The target was a bacterial PIN domain-containing protein.

Target sequence: MREYGRKLTKKKNKVVVDTGVLISAFAFGGTPETVARRALSEMEICVSPKLLKEYRDVPLELMAEDEIDYVQLKALISGVAAFVSNAKVIIPKKKLLICRDTKDNMLLECCSMAKADFLITGDKDLLDIEISKLPKELAKLKIVTPRRFLEL

Starting minibinder sequence: MKNIEVNDALFQARRDFSKAIGAAKKAGSKKLIKKATDAFLKRLKRIVSSNPKLQETFEKLMN

In silico complex, binder last:
Amino acid sequence: MREYGRKLTKKKNKVVVDTGVLISAFAFGGTPETVARRALSEMEICVSPKLLKEYRDVPLELMAEDEIDYVQLKALISGVAAFVSNAKVIIPKKKLLICRDTKDNMLLECCSMAKADFLITGDKDLLDIEISKLPKELAKLKIVTPRRFLEL
Amino acid sequence: MKNIEVNDALFQARRDFSKAIGAAKKAGSKKLIKKATDAFLKRLKRIVSSNPKLQETFEKLMN
Repeated sequence: MREYGRKLTKKKNKVVVDTGVLISAFAFGGTPETVARRALSEMEICVSPKLLKEYRDVPLELMAEDEIDYVQLKALISGVAAFVSNAKVIIPKKKLLICRDTKDNMLLECCSMAKADFLITGDKDLLDIEISKLPKELAKLKIVTPRRFLEL
Repeated sequence: MKNIEVNDALFQARRDFSKAIGAAKKAGSKKLIKKATDAFLKRLKRIVSSNPKLQETFEKLMN
């Protein structure tokens, strides 16, 4: 009875988290924090080298611009490290030119190679993509806001 | 320490620090500001070092 049901429930959904959502989780908490906690507990976190670089670079840029100090930098980098320490590293093989912004295409490239179930973002350019414009590997991808992710 | 336990600890550490540093700044106390900052840094170090993968990842990110 339970063995096939447990086998099906052991399949974790795959998720890619936009940098802004992750940094907000550790800087401010709130809805982004709840998203990060659920993703860690229930899903397989997927990242690419380019996404990891952005996760690192945004806190560093914030400090270079005097938006945060070294204590805050250590806090943000500690949070990023904890979030990605067991993440699945995805090496995309194919460039996508779906969005104007190269950052958005980078996220879709990671999702495509990972065959991600969710991309969590507040970016309207990503949220508004027509599914007919996505490659086959992204046909099942749900691009959702943090709040909508929590409603699922 | 598992990933979710580490993340919960980091989120709680940030909340506790925000409260302590806010109170210290309202009091205008350099001693309390230093105490809150030192406690937070010590707590971050303890959490990060609690998991070898996390420590390794943290060191790679800071380099």

All structures, and every gain or loss of binding, were computed rather than measured.

The Leu44Val variant was predicted to lose affinity for the target. In the starting binder, Leu44 on helix 2 rested against the target's Lys74 and Ala75, whereas the variant could not be placed reliably on the target. Valine is shorter and less comfortable in a helix, so it may have failed to reach this patch. Leucine stayed.

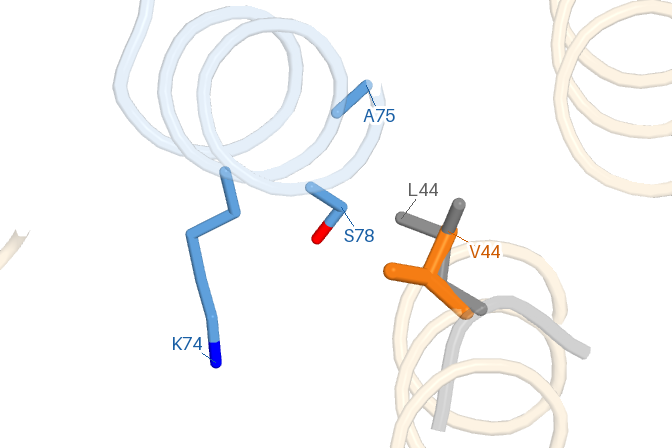
Val44 (new, orange) and Leu44 (old, gray) show the Leu44Val swap beside target residues Lys74, Ala75 and Ser78 (blue). Here and below, any dashes link polar atoms that lie close in one sampled model; the description keeps to bonds found in a majority of the models.

Modelling said that Val6Leu, on helix 1, left the strength of the interface about the same. Val6 only grazed the target's Ala82, and leucine made no lasting contact. With so little contact either way, one extra carbon apparently mattered little, and the parent sequence kept valine.

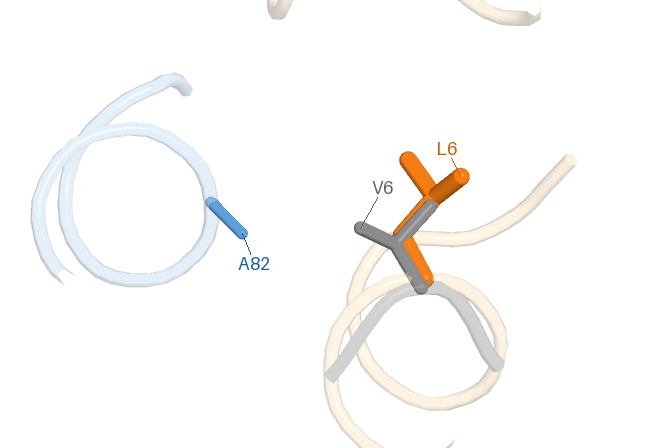
Val6Leu is shown with the target's Ala82.

The binder with Asp8Trp was expected to bind less avidly than the parent sequence. Asp8, on helix 1, had formed a salt bridge with the target's Arg37, and the variant had no dependable binding mode. Tryptophan removes the negative charge and adds a large ring, either of which could explain the loss. The swap was dropped.

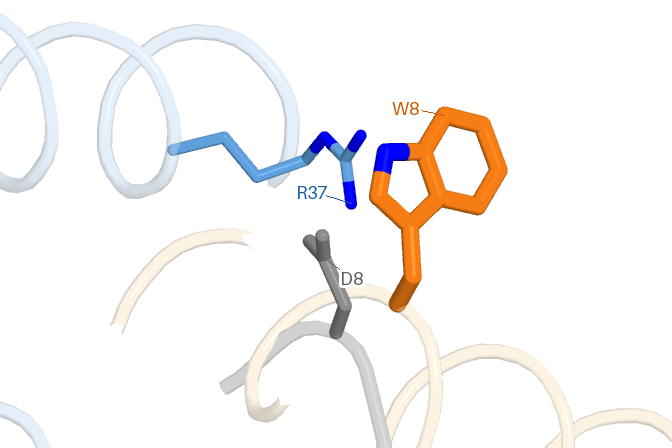
Asp8Trp is overlaid on the parent's pose, next to the target's Arg37.

Leu61Val modified helix 3 of the binder, and predicted affinity fell. Leu61 had nestled among the target's Arg56, Ile77, Val80 and Ala81, with a backbone hydrogen bond to Arg56. The variant's placement was uncertain, but a shorter side chain would plausibly struggle to span so broad a patch. Leu61 was retained.

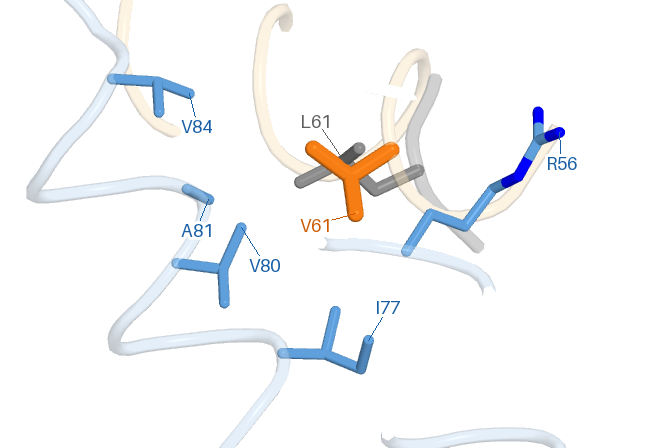
Leu61Val appears among target residues Arg56, Ile77, Val80 and Ala81.

Carrying Leu10Ser+Phe11Tyr, the binder was predicted to attach less firmly. On helix 1, Leu10 had leaned on the target's Ser78, while Phe11 lay against the target's Ala25, Phe26, Glu33 and Arg37. Both swaps put hydroxyl groups where nonpolar side chains had packed, and burying a hydroxyl without a partner is costly. No trustworthy complex emerged, and neither swap could be blamed alone. Both were discarded.

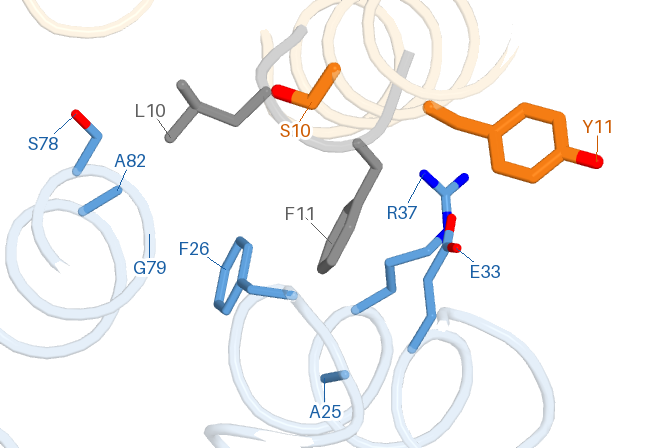
Leu10Ser+Phe11Tyr is overlaid on the parent's pose, with target residues including Phe26, Glu33 and Ser78.

The Lys53Asn variant lost affinity in the calculations. Lys53, on helix 3, had touched the target's Ser85 and hydrogen-bonded to its Asn86. Asparagine can also form hydrogen bonds, but it may have lacked the reach or charge needed here. The variant settled into no clear position and was set aside.

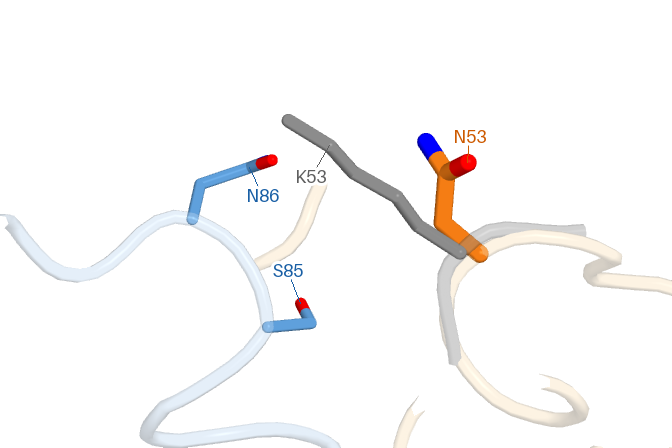
Lys53Asn is shown beside the target's Ser85 and Asn86.

According to the model, Leu10Val+Phe17Trp weakened the interface. These helix 1 residues had met the target's Ser78 and Val71, respectively, and their replacements' contacts could not be established. Lost reach at position 10 or excess bulk at position 17 could have been responsible. The parent sequence was unchanged.

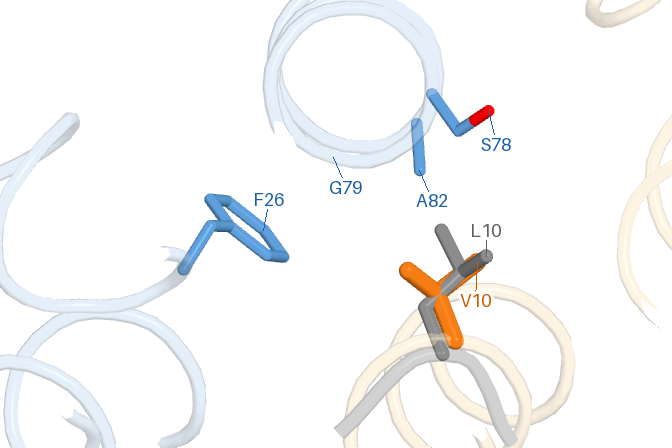
The Leu10Val swap is shown with target residues Phe26, Ser78, Gly79 and Ala82.

With Lys53Tyr, the binder was expected to hold the target less avidly than the parent sequence. No reliable structure showed whether tyrosine kept the contacts with the target's Ser85 and Asn86. Since a small amide and a large ring had both fared worse, lysine's flexible chain and charged tip seemed to matter, and it remained.

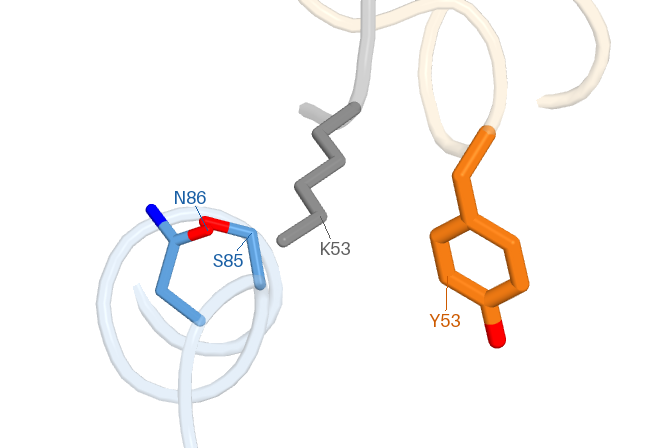
Lys53Tyr is overlaid on the parent's pose, near the target's Ser85 and Asn86.

The binder was modified through Leu10Tyr+Phe11Ile, and its computed affinity dropped. The pair added a ring where leucine had met the target's Ser78 and removed the ring lying against the target's Ala25 and Phe26. It may have crowded one site and underfilled the other, although the bound arrangement was too uncertain to tell. Neither swap was kept.

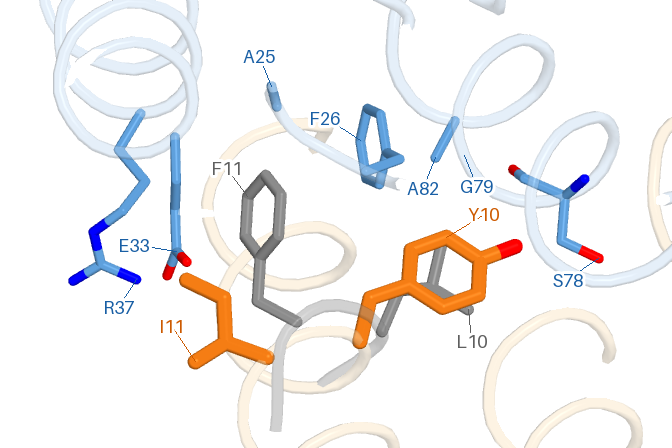
Leu10Tyr+Phe11Ile is overlaid on the parent's pose, with target residues including Ala25, Phe26 and Ser78.

Carrying Thr37Asn on helix 2, the binder was predicted to attach far more firmly. Threonine had only brushed the target's Val71, whereas asparagine sat against it. New packing also appeared elsewhere, with the binder's Asp8, Val48 and Phe58 meeting the target's Arg37, Ser78 and Lys74, respectively. Removing threonine's branch next to the backbone may have let the helices seat more closely. This variant became the parent sequence.

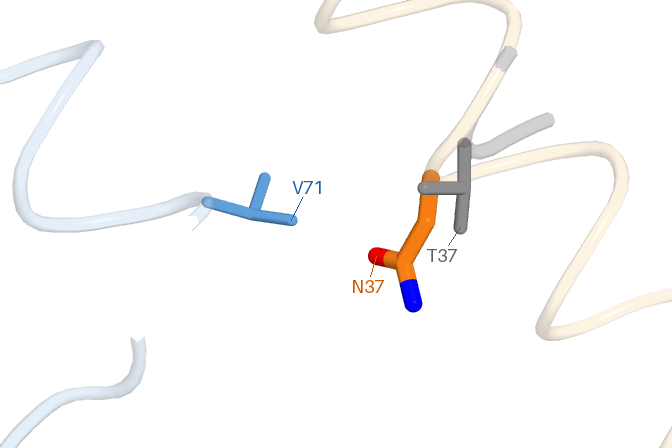
Thr37Asn is shown with the target's Val71.

The Val6Trp variant suffered a large loss of predicted affinity. Valine had skimmed the target's Ala82, and tryptophan found no stable partner. Meanwhile, the binder's Asp8 and Val48 lost their packing against the target's Arg37 and Ser78. Because leucine had been tolerated here, the much larger ring probably disturbed how the binder sat. Valine stayed.

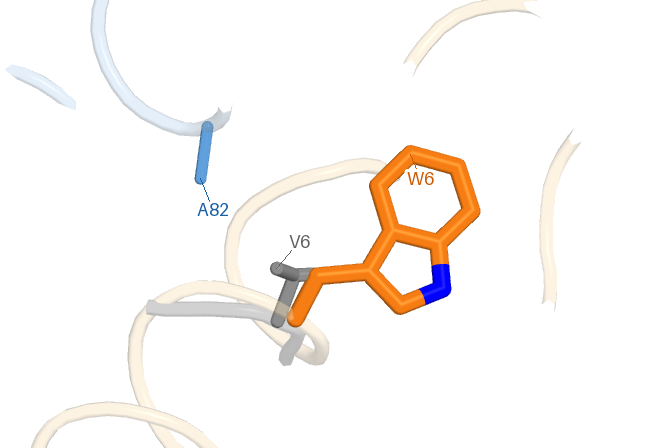
Val6Trp appears next to the target's Ala82.

Modelling indicated that Asn3Val, near the start of helix 1, strengthened the interface. Asn3 had hydrogen-bonded to the target's Ser85 and Asn86. Valine instead met the target's Leu40, as did the binder's neighboring Ile4. Covering this nonpolar side chain may have been worth more than hydrogen bonds for which water competes. The swap joined Thr37Asn in the parent sequence.

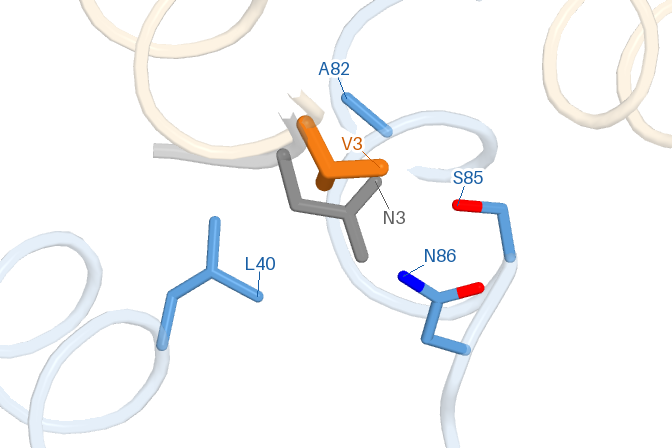
Asn3Val is shown with target residues Leu40, Ala82, Ser85 and Asn86.

The binder with Lys53Gln+Thr57Tyr was expected to bind far less avidly than the parent sequence. Lys53 had hydrogen-bonded to the target's Asn86 and Ser85 backbone, while Thr57, a turn along helix 3, fitted against the target's Ala81 and Ser85. The variant gave no credible complex. Losing lysine had been costly before, and tyrosine may have been too large for threonine's place, but the two effects could not be separated. The pair was rejected.

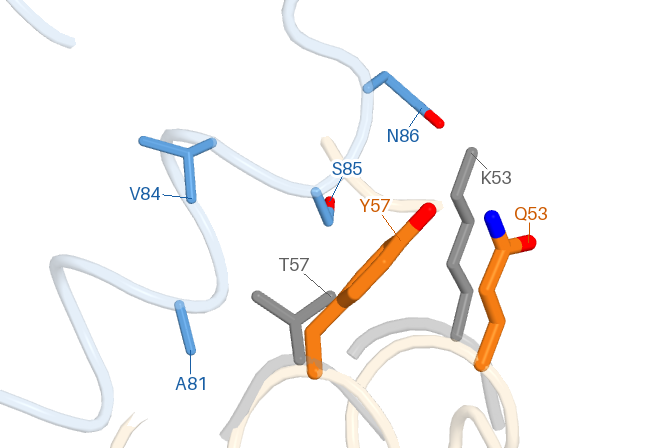
Lys53Gln+Thr57Tyr is shown with target residues Ala81, Val84, Ser85 and Asn86.

When helix 1 was altered through Arg14Lys, modelled affinity fell. Arg14 had formed a salt bridge with the target's Glu33, hydrogen-bonded to its Phe26 backbone and touched its Ala27. Lysine managed only a hydrogen bond to that alanine's backbone, and the binder's Ile4 lost contact with the target's Leu40. Positive charge alone seemed insufficient, perhaps because arginine's broad tip can engage several partners at once. Arginine was kept.

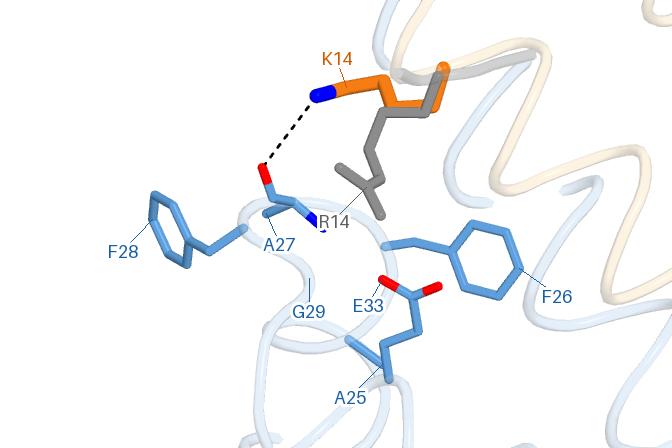
Arg14Lys appears with target residues including Phe26, Ala27 and Glu33.

Bearing Asn7Met+Phe17Tyr on helix 1, the binder was predicted to attach more firmly. Asn7 had contacted the target's Phe26 and Leu40, and methionine kept both while reaching its Ala36, Ala82 and Phe83. Tyr17 rested on the target's Val71, which Phe17 only grazed in the parent sequence. A flexible, nonpolar side chain filling a hydrophobic pocket was a plausible source of the gain, but neither swap was tested alone. Both were carried forward.

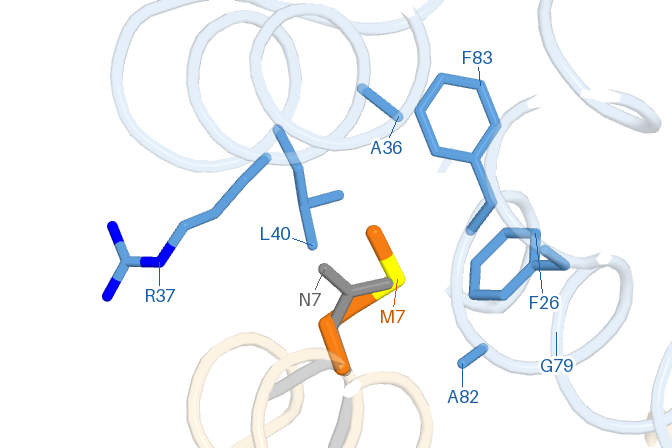
The Asn7Met swap is shown among target residues Phe26, Ala36, Leu40, Ala82 and Phe83.

The Val48Gln variant was computed to lose affinity. Val48, on helix 2, lay only lightly against the target's Ser78 in this parent, and glutamine made no persistent contact. So small a difference did not readily explain the result, and the swap was left out.

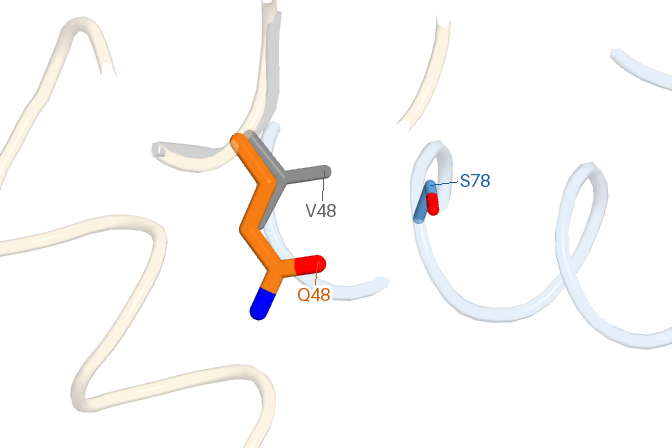
Val48Gln is shown beside the target's Ser78.

The best-ranked design of the series carried Asn3Val+Asn7Met+Phe17Tyr+Thr37Asn. It was predicted to bind far better than the starting sequence, and its interface was modelled with confidence.

Final sequence: MKVIEVMDALFQARRDYSKAIGAAKKAGSKKLIKKANDAFLKRLKRIVSSNPKLQETFEKLMN

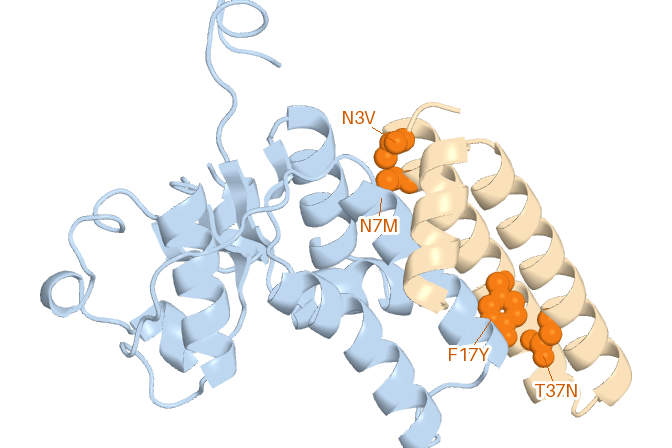
The whole final complex is shown with the target in pale blue, the binder in pale orange and the side chains that differ from the start as orange spheres.

Overall, the predictions favored a binder that covered the target's helices with nonpolar side chains of the right size. On binder helix 1, Met7, Leu10 and Phe11 gathered around the target's Phe26. The binder's Tyr17, Asn37, Phe40 and Leu41 surrounded the target's Val71, with asparagine in place of threonine giving the largest predicted gain. Binder Leu44 covered the target's Lys74 and Ala75, while Leu54, Thr57, Phe58, Leu61 and Met62 on helix 3 lined the target from Ile77 to Ala82. Valine was preferred to asparagine at binder position 3, although its contact with the target's Leu40 did not persist in the final model.

Around this packing, the predictions favored specific charged partners: binder Asp8 for the target's Arg37, binder Arg14 and Arg15 for its Glu33, and binder Lys53 for its Ser85 and Asn86. In the binder, they argued against shortening Leu44 or Leu61 to valine, placing tryptophan at position 6 or 8, putting glutamine at position 48, replacing Lys53, or treating lysine as a substitute for Arg14. Leu10, Phe11 and Thr57 also appeared best left alone, though that evidence came only from paired swaps.